# Mutating a minibinder against a DUF3885 domain-containing protein

The target was a DUF3885 domain-containing protein from Bacillaceae.

Target sequence: MSEKTVNHKPRPLMSVSPRLYRYITEELENQYRIHSYDLQLHAIQQEDGIQVLLLFGDNFDHQKKQYFSQEELEDNQALSTFIEEVGEECKKVMIDDYFNRMAP

Starting minibinder: QSVREDEELLAQYEEMGRQLFLYLVRRAGGNEPAAGEALGPSNPEAKRRAFRSLPPEEQEIFWDFLIGYRFLRRRLRRRRRAA

A model of the two together, with the target as the first chain:
């Protein structure tokens, strides 16, 4: 998406697309048992799609982002791939955060 | 009272997690240097490698433990803010 963005400031994904928010958070819960309180989801609405930003980790200092065209939002394949990527990375980060707490 | 109970439970969870992970790493790695690397605070990659070397059922058990730990930690934080 070159150029033209309608809104450059990230907003809570729940405010932009409640349906997409619920889909992502419910799938992460179902597949990974990752609860929504361990996540922050934001979005940047663009002309022909939406860029999703998902924050995680103890200080929410880890991020995965993905642009979804309108077609990709209807086809779920890109969403499914994103959910797997986020789930695996979030699992690694949450495990790492816990191991850092086990300092001798 | 409930804040104090949660603090005690969280401390027990942290110790149990350390002991569980140490046990699993020793089983998976089979030697002291690998276990030492996995337990060191400066070696998170070794800890991730040790975790991924566990049988899938043990990975799932540890993951369930970790999710429970994070729930308790979240509950304690919320209760402290409400107090």

All structures and binding outcomes here were computed, and none was checked by experiment.

## Arg73Asn

What Arg73Asn did to predicted binding was weaken it. On binder helix 4, Arg73 had formed a salt bridge with target Asp58 and lain against target Arg101 despite their like charges. The shorter, neutral asparagine held neither, suggesting that reach and charge mattered. The template, meaning the best design so far, remained the starting sequence.

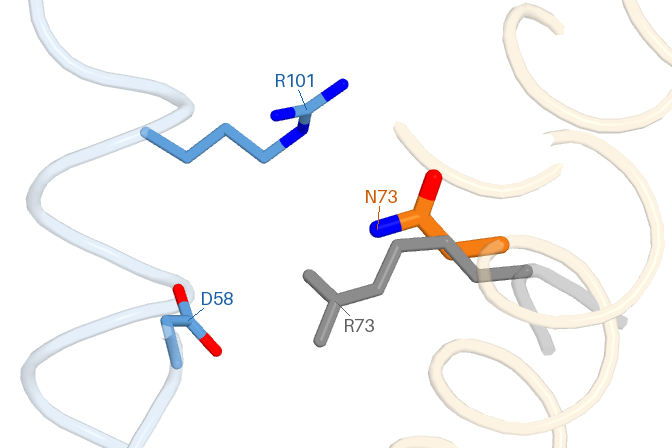
Arg73Asn beside target Asp58 and Arg101, with the old side chain gray, the new one orange and target residues blue. In every panel, a dashed line is a polar contact in that particular model; the text goes by what most predictions agree on, which may be fewer bonds.

## Leu39Phe

Leu39Phe had no appreciable effect on modelled binding. Neither side chain at this helix 2 position made lasting contact with the target, so the ring apparently had nothing to engage. The template kept leucine.

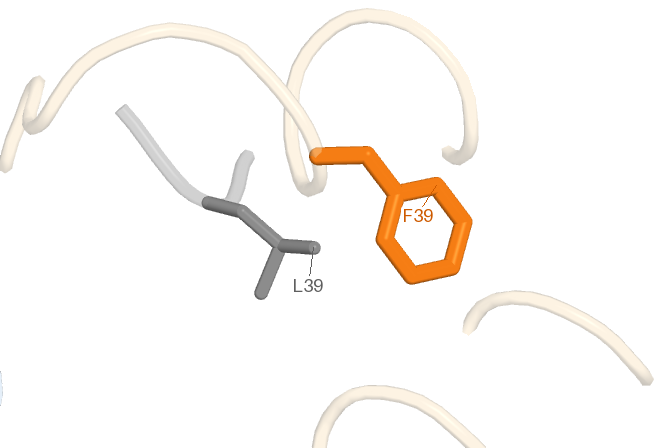
Leu39Phe, with the old binder laid onto the new pose and no target residue near enough to draw.

## Glu14Arg

Glu14Arg came with no real difference in predicted complex formation and was not adopted. In helix 1, the backbone of Glu14 had hydrogen-bonded to target Tyr98. Arginine lost that bond and only grazed Tyr98 and Met102, so a positive charge seemed to offer little on this largely nonpolar patch.

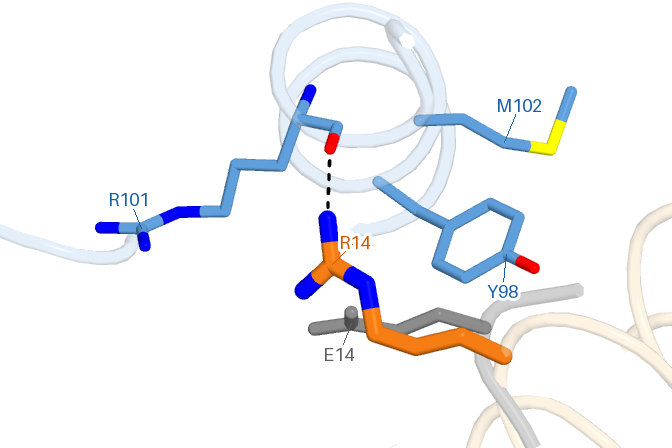
Glu14Arg with target Tyr98, Arg101 and Met102.

## Phe71Leu/Arg73Phe

What Phe71Leu/Arg73Phe did to computed binding was reduce it. Binder position 71 brushed target Tyr37 both before and after. Phe73 rested against target Asp58 and Arg101 but could not form a salt bridge. That loss was the likelier cause, given Arg73Asn, and a new bridge from binder Arg74 to target Asp38 did not rescue the mutant.

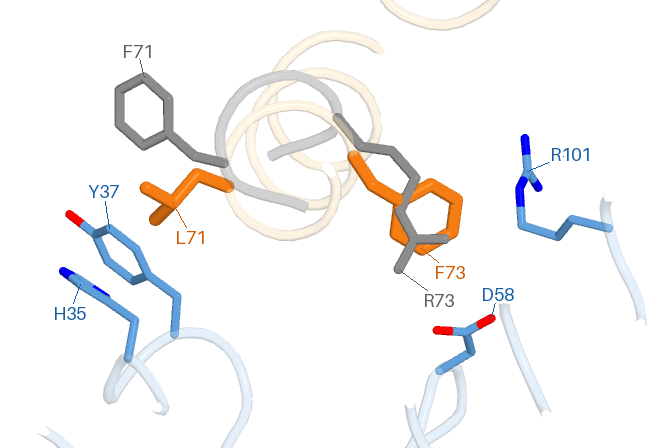
Phe71Leu/Arg73Phe with target His35, Tyr37, Asp58 and Arg101.

## Leu39Ala

Leu39Ala left predicted binding about where it was, and the template stood. Alanine, like leucine and phenylalanine, found no steady partner on the target. In this pose, side-chain size at binder position 39 appeared unimportant.

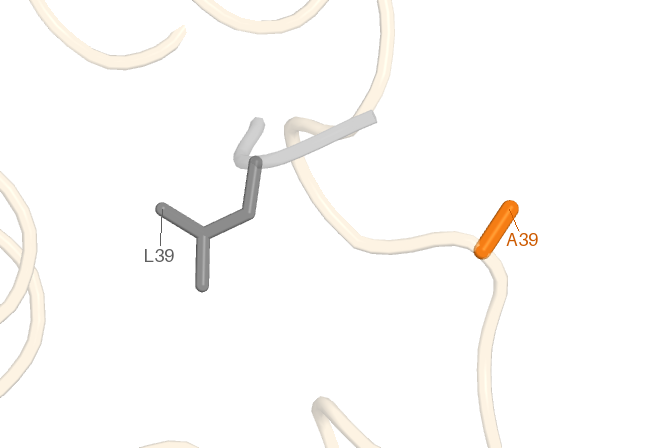
Leu39Ala, with the old binder superposed on the new pose and no target residue within drawing range.

## Leu39Val/Lys47Phe

Leu39Val/Lys47Phe made little difference to the modelled complex's stability and was set aside. Binder Val39 picked up target Met102, while on helix 3 Phe47 only skimmed target Phe99, against which the lysine had rested. A small gain and a small loss may have cancelled.

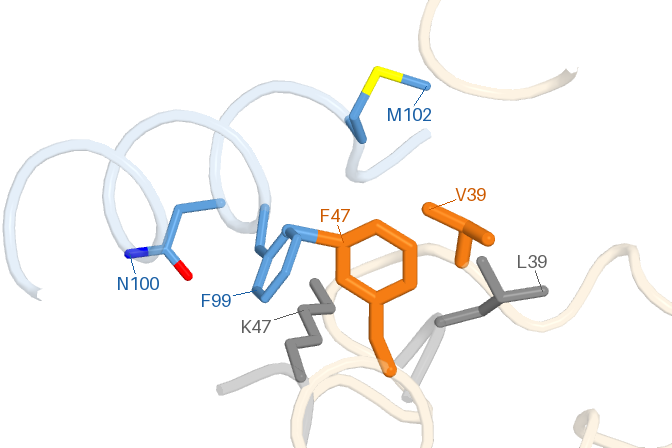
Leu39Val/Lys47Phe with target Phe99, Asn100 and Met102.

## Glu14Leu

What Glu14Leu did to predicted binding was strengthen it. Leucine kept the backbone hydrogen bond to target Tyr98 and added side-chain packing against Tyr98 and Arg101. A compact nonpolar group probably suited the ring and the arginine's aliphatic stem better than either charged residue had. Binder Arg18 also gained a backbone bond to Tyr98, while binder Arg70 traded its bridge to target Asp58 for a bond to the target's Arg33 backbone. This mutant became the template.

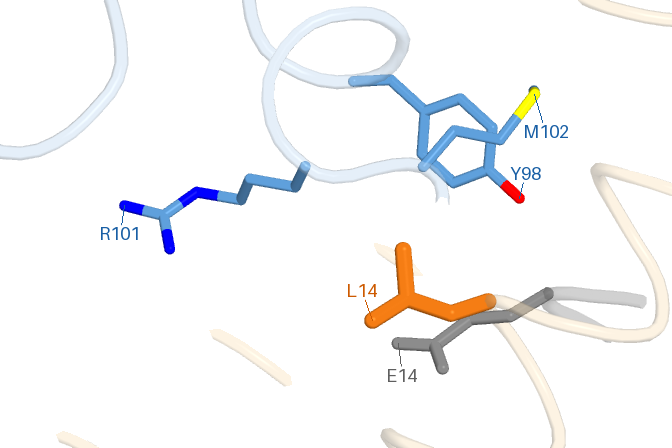
Glu14Leu with target Tyr98, Arg101 and Met102.

## Arg70Lys

Arg70Lys weakened modelled binding and was dropped. On helix 4, lysine reproduced the arginine's salt bridge to target Asp38, its bond to the Arg33 backbone and its packing with Met94, so its own contacts did not explain the result. The cost may have been indirect, since binder Trp63 lost touch with target Ile34 and binder Arg73 sat less closely against Asp58.

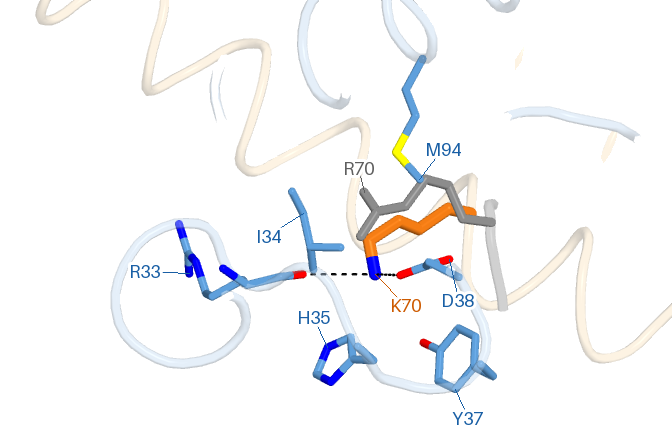
Arg70Lys with target Arg33, Asp38, Met94 and their neighbours.

## Arg18Gln/Arg73His

Arg18Gln/Arg73His brought a large loss in predicted complex formation. In helix 1, Gln18 still touched target Met102 but lacked the arginine's hydrogen bonds to Tyr98 and the Pro104 backbone. His73 hydrogen-bonded to target Arg101 but gave up the Asp58 salt bridge, as every replacement at 73 had. Both mutations plausibly contributed, and neither was kept.

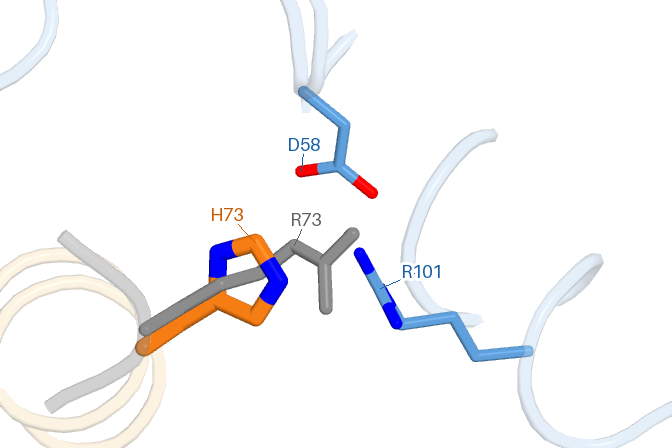
Arg73His with target Asp58 and Arg101.

## Glu60Gln

What Glu60Gln did to computed binding was lower it. In the template, Glu60 of helix 4 formed salt bridges with target Arg33 and Lys91. Glutamine, similar in size but neutral, made only glancing contact with Lys91. This pointed to the negative charge as the useful feature, and glutamate stayed.

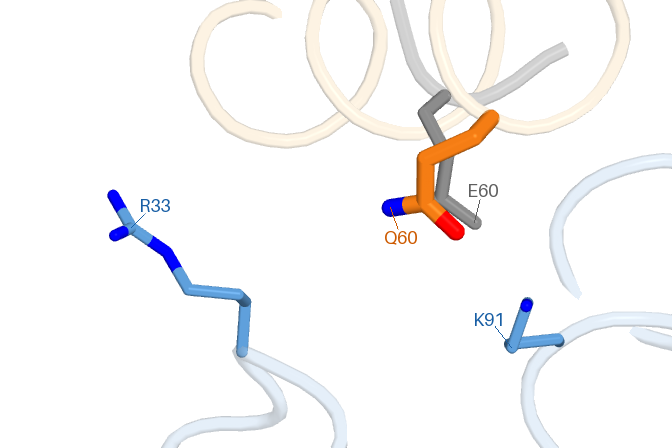
Glu60Gln with target Arg33 and Lys91.

## Phe62His

Phe62His sharply weakened predicted binding and was rejected. Phe62, on helix 4, had nestled against target Tyr98 and Phe99, whereas the smaller, more polar histidine reached only Tyr98. The backbone bonds from binder Leu14 and Arg18 to Tyr98 also disappeared. The phenyl ring probably both covered this aromatic patch and helped seat helix 1 beside it.

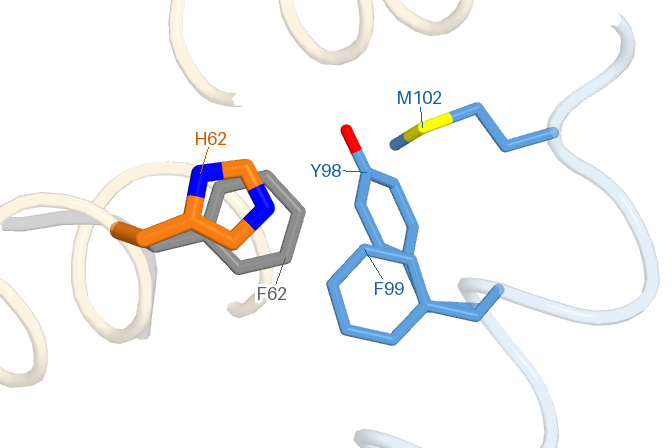
Phe62His with target Tyr98, Phe99 and Met102.

## Phe65Leu/Phe71Trp

Phe65Leu/Phe71Trp meant a loss for modelled complex formation, leaving the template unchanged. The direct contacts gave little explanation, as binder position 65 still grazed target Tyr98 and position 71 still leaned on target Tyr37. Binder Leu14 and Arg18 again lost their backbone bonds to Tyr98, so altered packing within the binder may have disturbed helix 1.

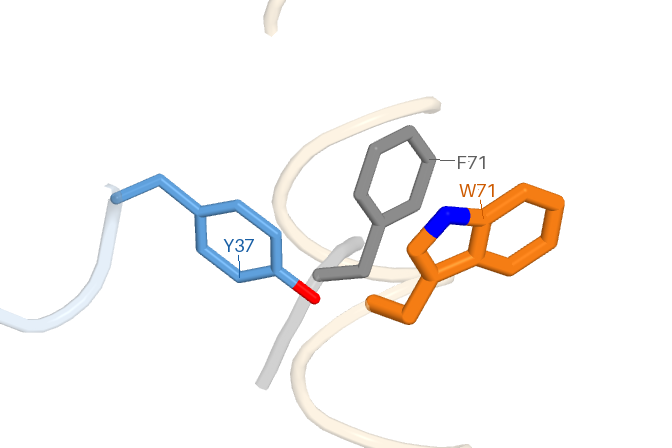
Phe71Trp with target Tyr37.

## Glu60Asp/Ile67Met

What Glu60Asp/Ile67Met did to predicted binding was diminish it. Binder Asp60 kept the salt bridge to target Arg33 but not the one to Lys91, presumably for lack of reach. Further along helix 4, Ile67 had sat against Arg33, while methionine only brushed target Arg33, His35, Asp38 and Met94. Either change could have been responsible, and both were discarded.

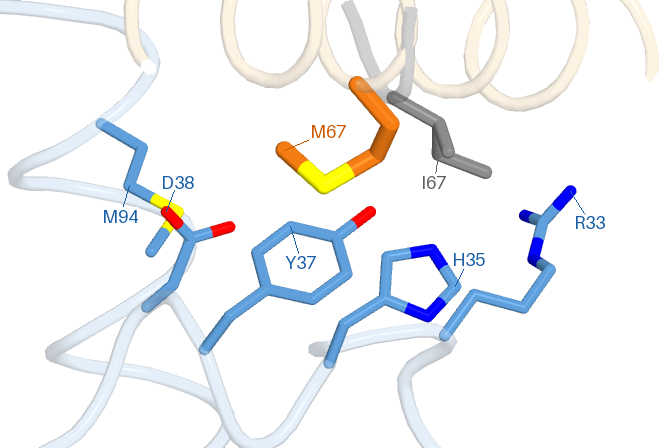
Ile67Met with target Arg33, His35, Tyr37, Asp38 and Met94.

## Gly17Phe/Phe51Arg

Gly17Phe/Phe51Arg greatly weakened computed binding and was not kept. In helix 1, Phe17 met target Tyr98 with its ring in place of glycine's backbone hydrogen bond, and binder Leu14 lost its hold on Tyr98 and Arg101, suggesting crowding. In helix 3, Arg51 retained contact with target Ile95 and Phe99 and added a salt bridge to Asp96, but put a charge beside nonpolar surface. The two effects could not be separated.

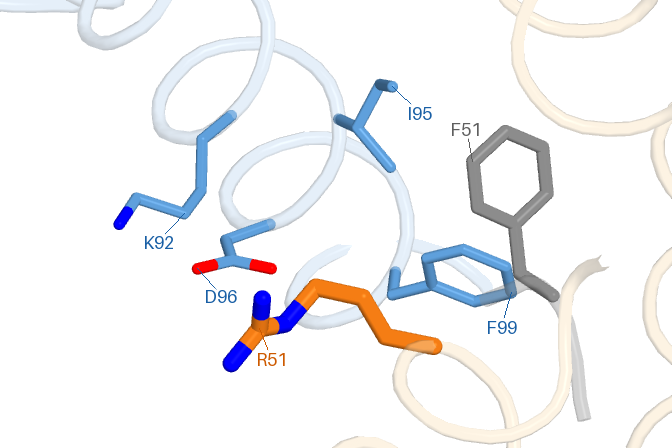
Phe51Arg with target Lys92, Ile95, Asp96 and Phe99.

## Lys47Gln/Phe62Thr

Lys47Gln/Phe62Thr caused a steep loss in predicted complex formation and was also rejected. Binder Gln47 kept target Phe99 but let go of Met102. The small Thr62 made no lasting contact where phenylalanine had touched Tyr98 and Phe99. Since Phe62His alone had been very costly, removing that ring was the likelier main cause.

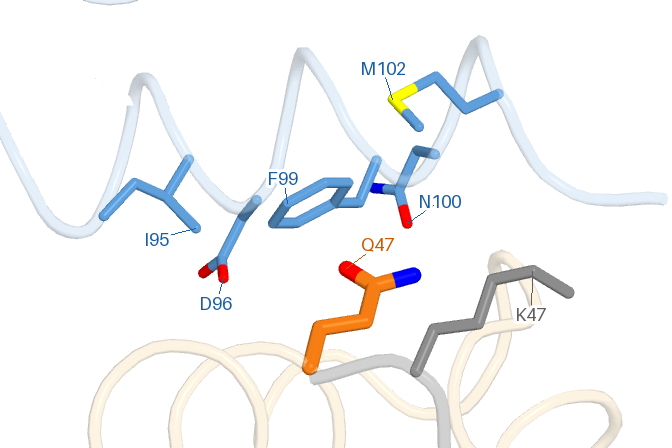
Lys47Gln with target Phe99, Met102 and nearby Ile95, Asp96 and Asn100.

## Pro44Ala/Arg48Met

What Pro44Ala/Arg48Met did to modelled binding was improve it. In helix 3, Ala44 settled against target Asp96, where proline had made no steady contact. Met48 gave up arginine's salt bridge to Asp96 and hydrogen bond to Asn100, and lay along target Lys92 instead. The pose shifted, bringing binder Arg18 and Leu39 onto target Phe99 and pairing binder Glu45 with Lys92.

The new seating apparently outweighed the lost polar contacts, though neither mutation could be credited alone. This mutant, which retained Leu14, became the template.

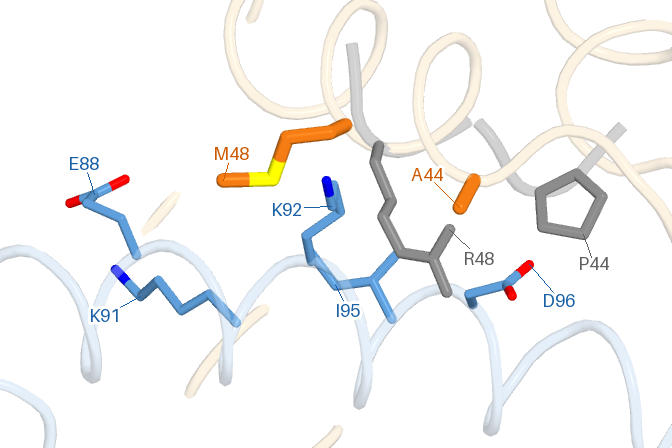
Pro44Ala/Arg48Met near target Lys92, Ile95 and Asp96, with the old binder laid onto the new pose.

## Leu66Phe

Leu66Phe severely weakened predicted binding and was dropped. Leu66, on helix 4, had fitted among target Met94, Ile95 and Tyr98. Phenylalanine kept Ile95 and Tyr98 but lost Met94, and binder Arg18 and Lys47 came away from target Phe99 and Asp96, respectively. The rigid ring was probably the wrong shape for this nonpolar site.

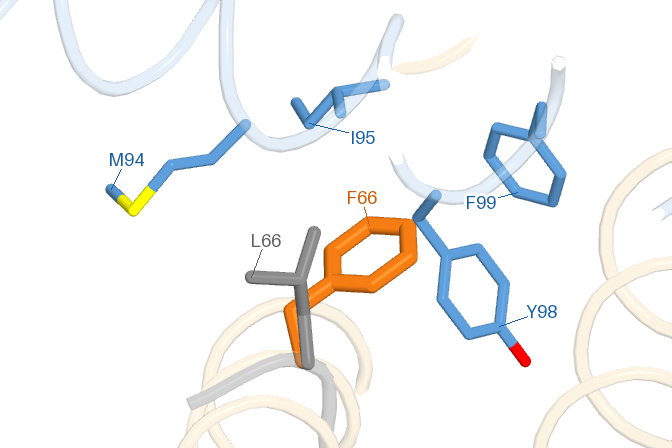
Leu66Phe with target Met94, Ile95, Tyr98 and Phe99.

## Val25Ala/Tyr69Phe

Val25Ala/Tyr69Phe resulted in a loss for computed complex formation and was not adopted. Binder position 25, in helix 1, had no steady target contact either way, and Phe69 in helix 4 met target Tyr98 as tyrosine had. Elsewhere, binder Arg18 lost target Phe99 and binder Trp63 lost Ile95. A smaller residue at 25 or the missing hydroxyl at 69 may have loosened the fit, but the contacts did not settle which.

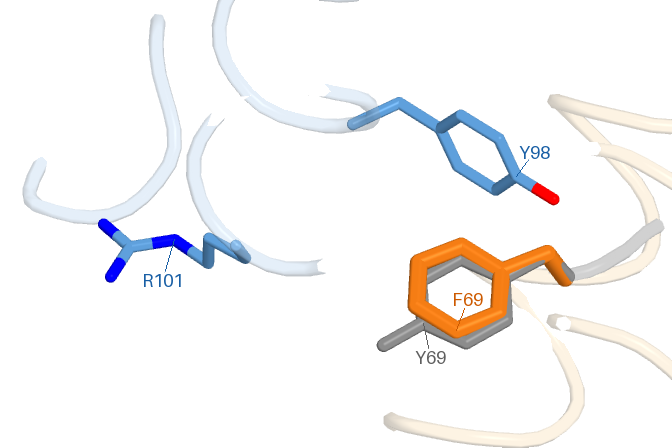
Tyr69Phe with target Tyr98 and Arg101.

## Arg18Phe/Met48Gly

What Arg18Phe/Met48Gly did to predicted binding was weaken it. Binder Phe18 kept target Met102 and gained a backbone bond to Tyr98, but lost Phe99. Gly48 had no side chain to lay along target Lys92. The pose moved again, undoing the contacts of binder Leu39 with Phe99, Ala44 with Asp96 and Glu45 with Lys92. Glycine may have unsettled helix 3, although its effect was not isolated. The template stood.

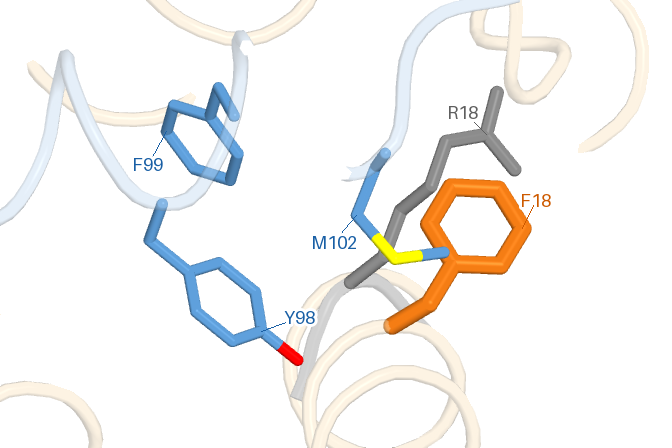
Arg18Phe with target Tyr98, Phe99 and Met102.

## The final design

The best design carried Glu14Leu/Pro44Ala/Arg48Met. It was predicted to bind better than the starting sequence, and its interface was modelled with confidence.

Final sequence: QSVREDEELLAQYLEMGRQLFLYLVRRAGGNEPAAGEALGPSNAEAKMRAFRSLPPEEQEIFWDFLIGYRFLRRRLRRRRRAA

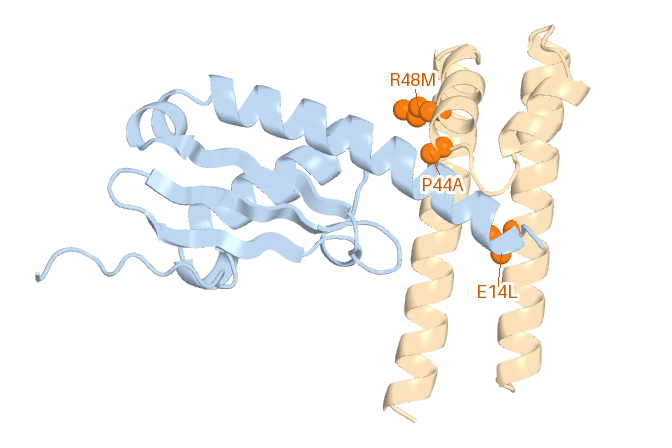
The final complex, with the target pale blue, the binder pale orange and the side chains that differ from the start as orange spheres.

## What this target wants from a binder

The predictions favored close nonpolar cover of target Met94, Ile95, Tyr98, Phe99 and Met102. On the binder, that meant leucine at 14, phenylalanine at 62 and leucine at 66. Smaller, more polar residues at 62 and a phenyl ring at 66 came with large predicted losses. Gly17, Arg18 and Phe51 also looked worth keeping, though they were only changed in pairs with other mutations. Trp63 lay against target Lys91, Met94 and Ile95 but was never tested.

Around that patch, the models favored long, complementary charged side chains: binder Glu60 for target Arg33, Arg70 for Asp38 and Asp58, and Arg73 for Asp58. Mutants that neutralized or shortened these fared worse, even with lysine at 70.

On helix 3, the predictions favored Ala44 together with Met48, facing target Asp96 and Lys92. Position 39 tolerated substitution in the earlier pose but touched Phe99 in the final one, so that freedom may not carry over. An added salt bridge was no guarantee of a predicted gain, and the changes to avoid most were those that disturbed the fit around target Tyr98 and Phe99.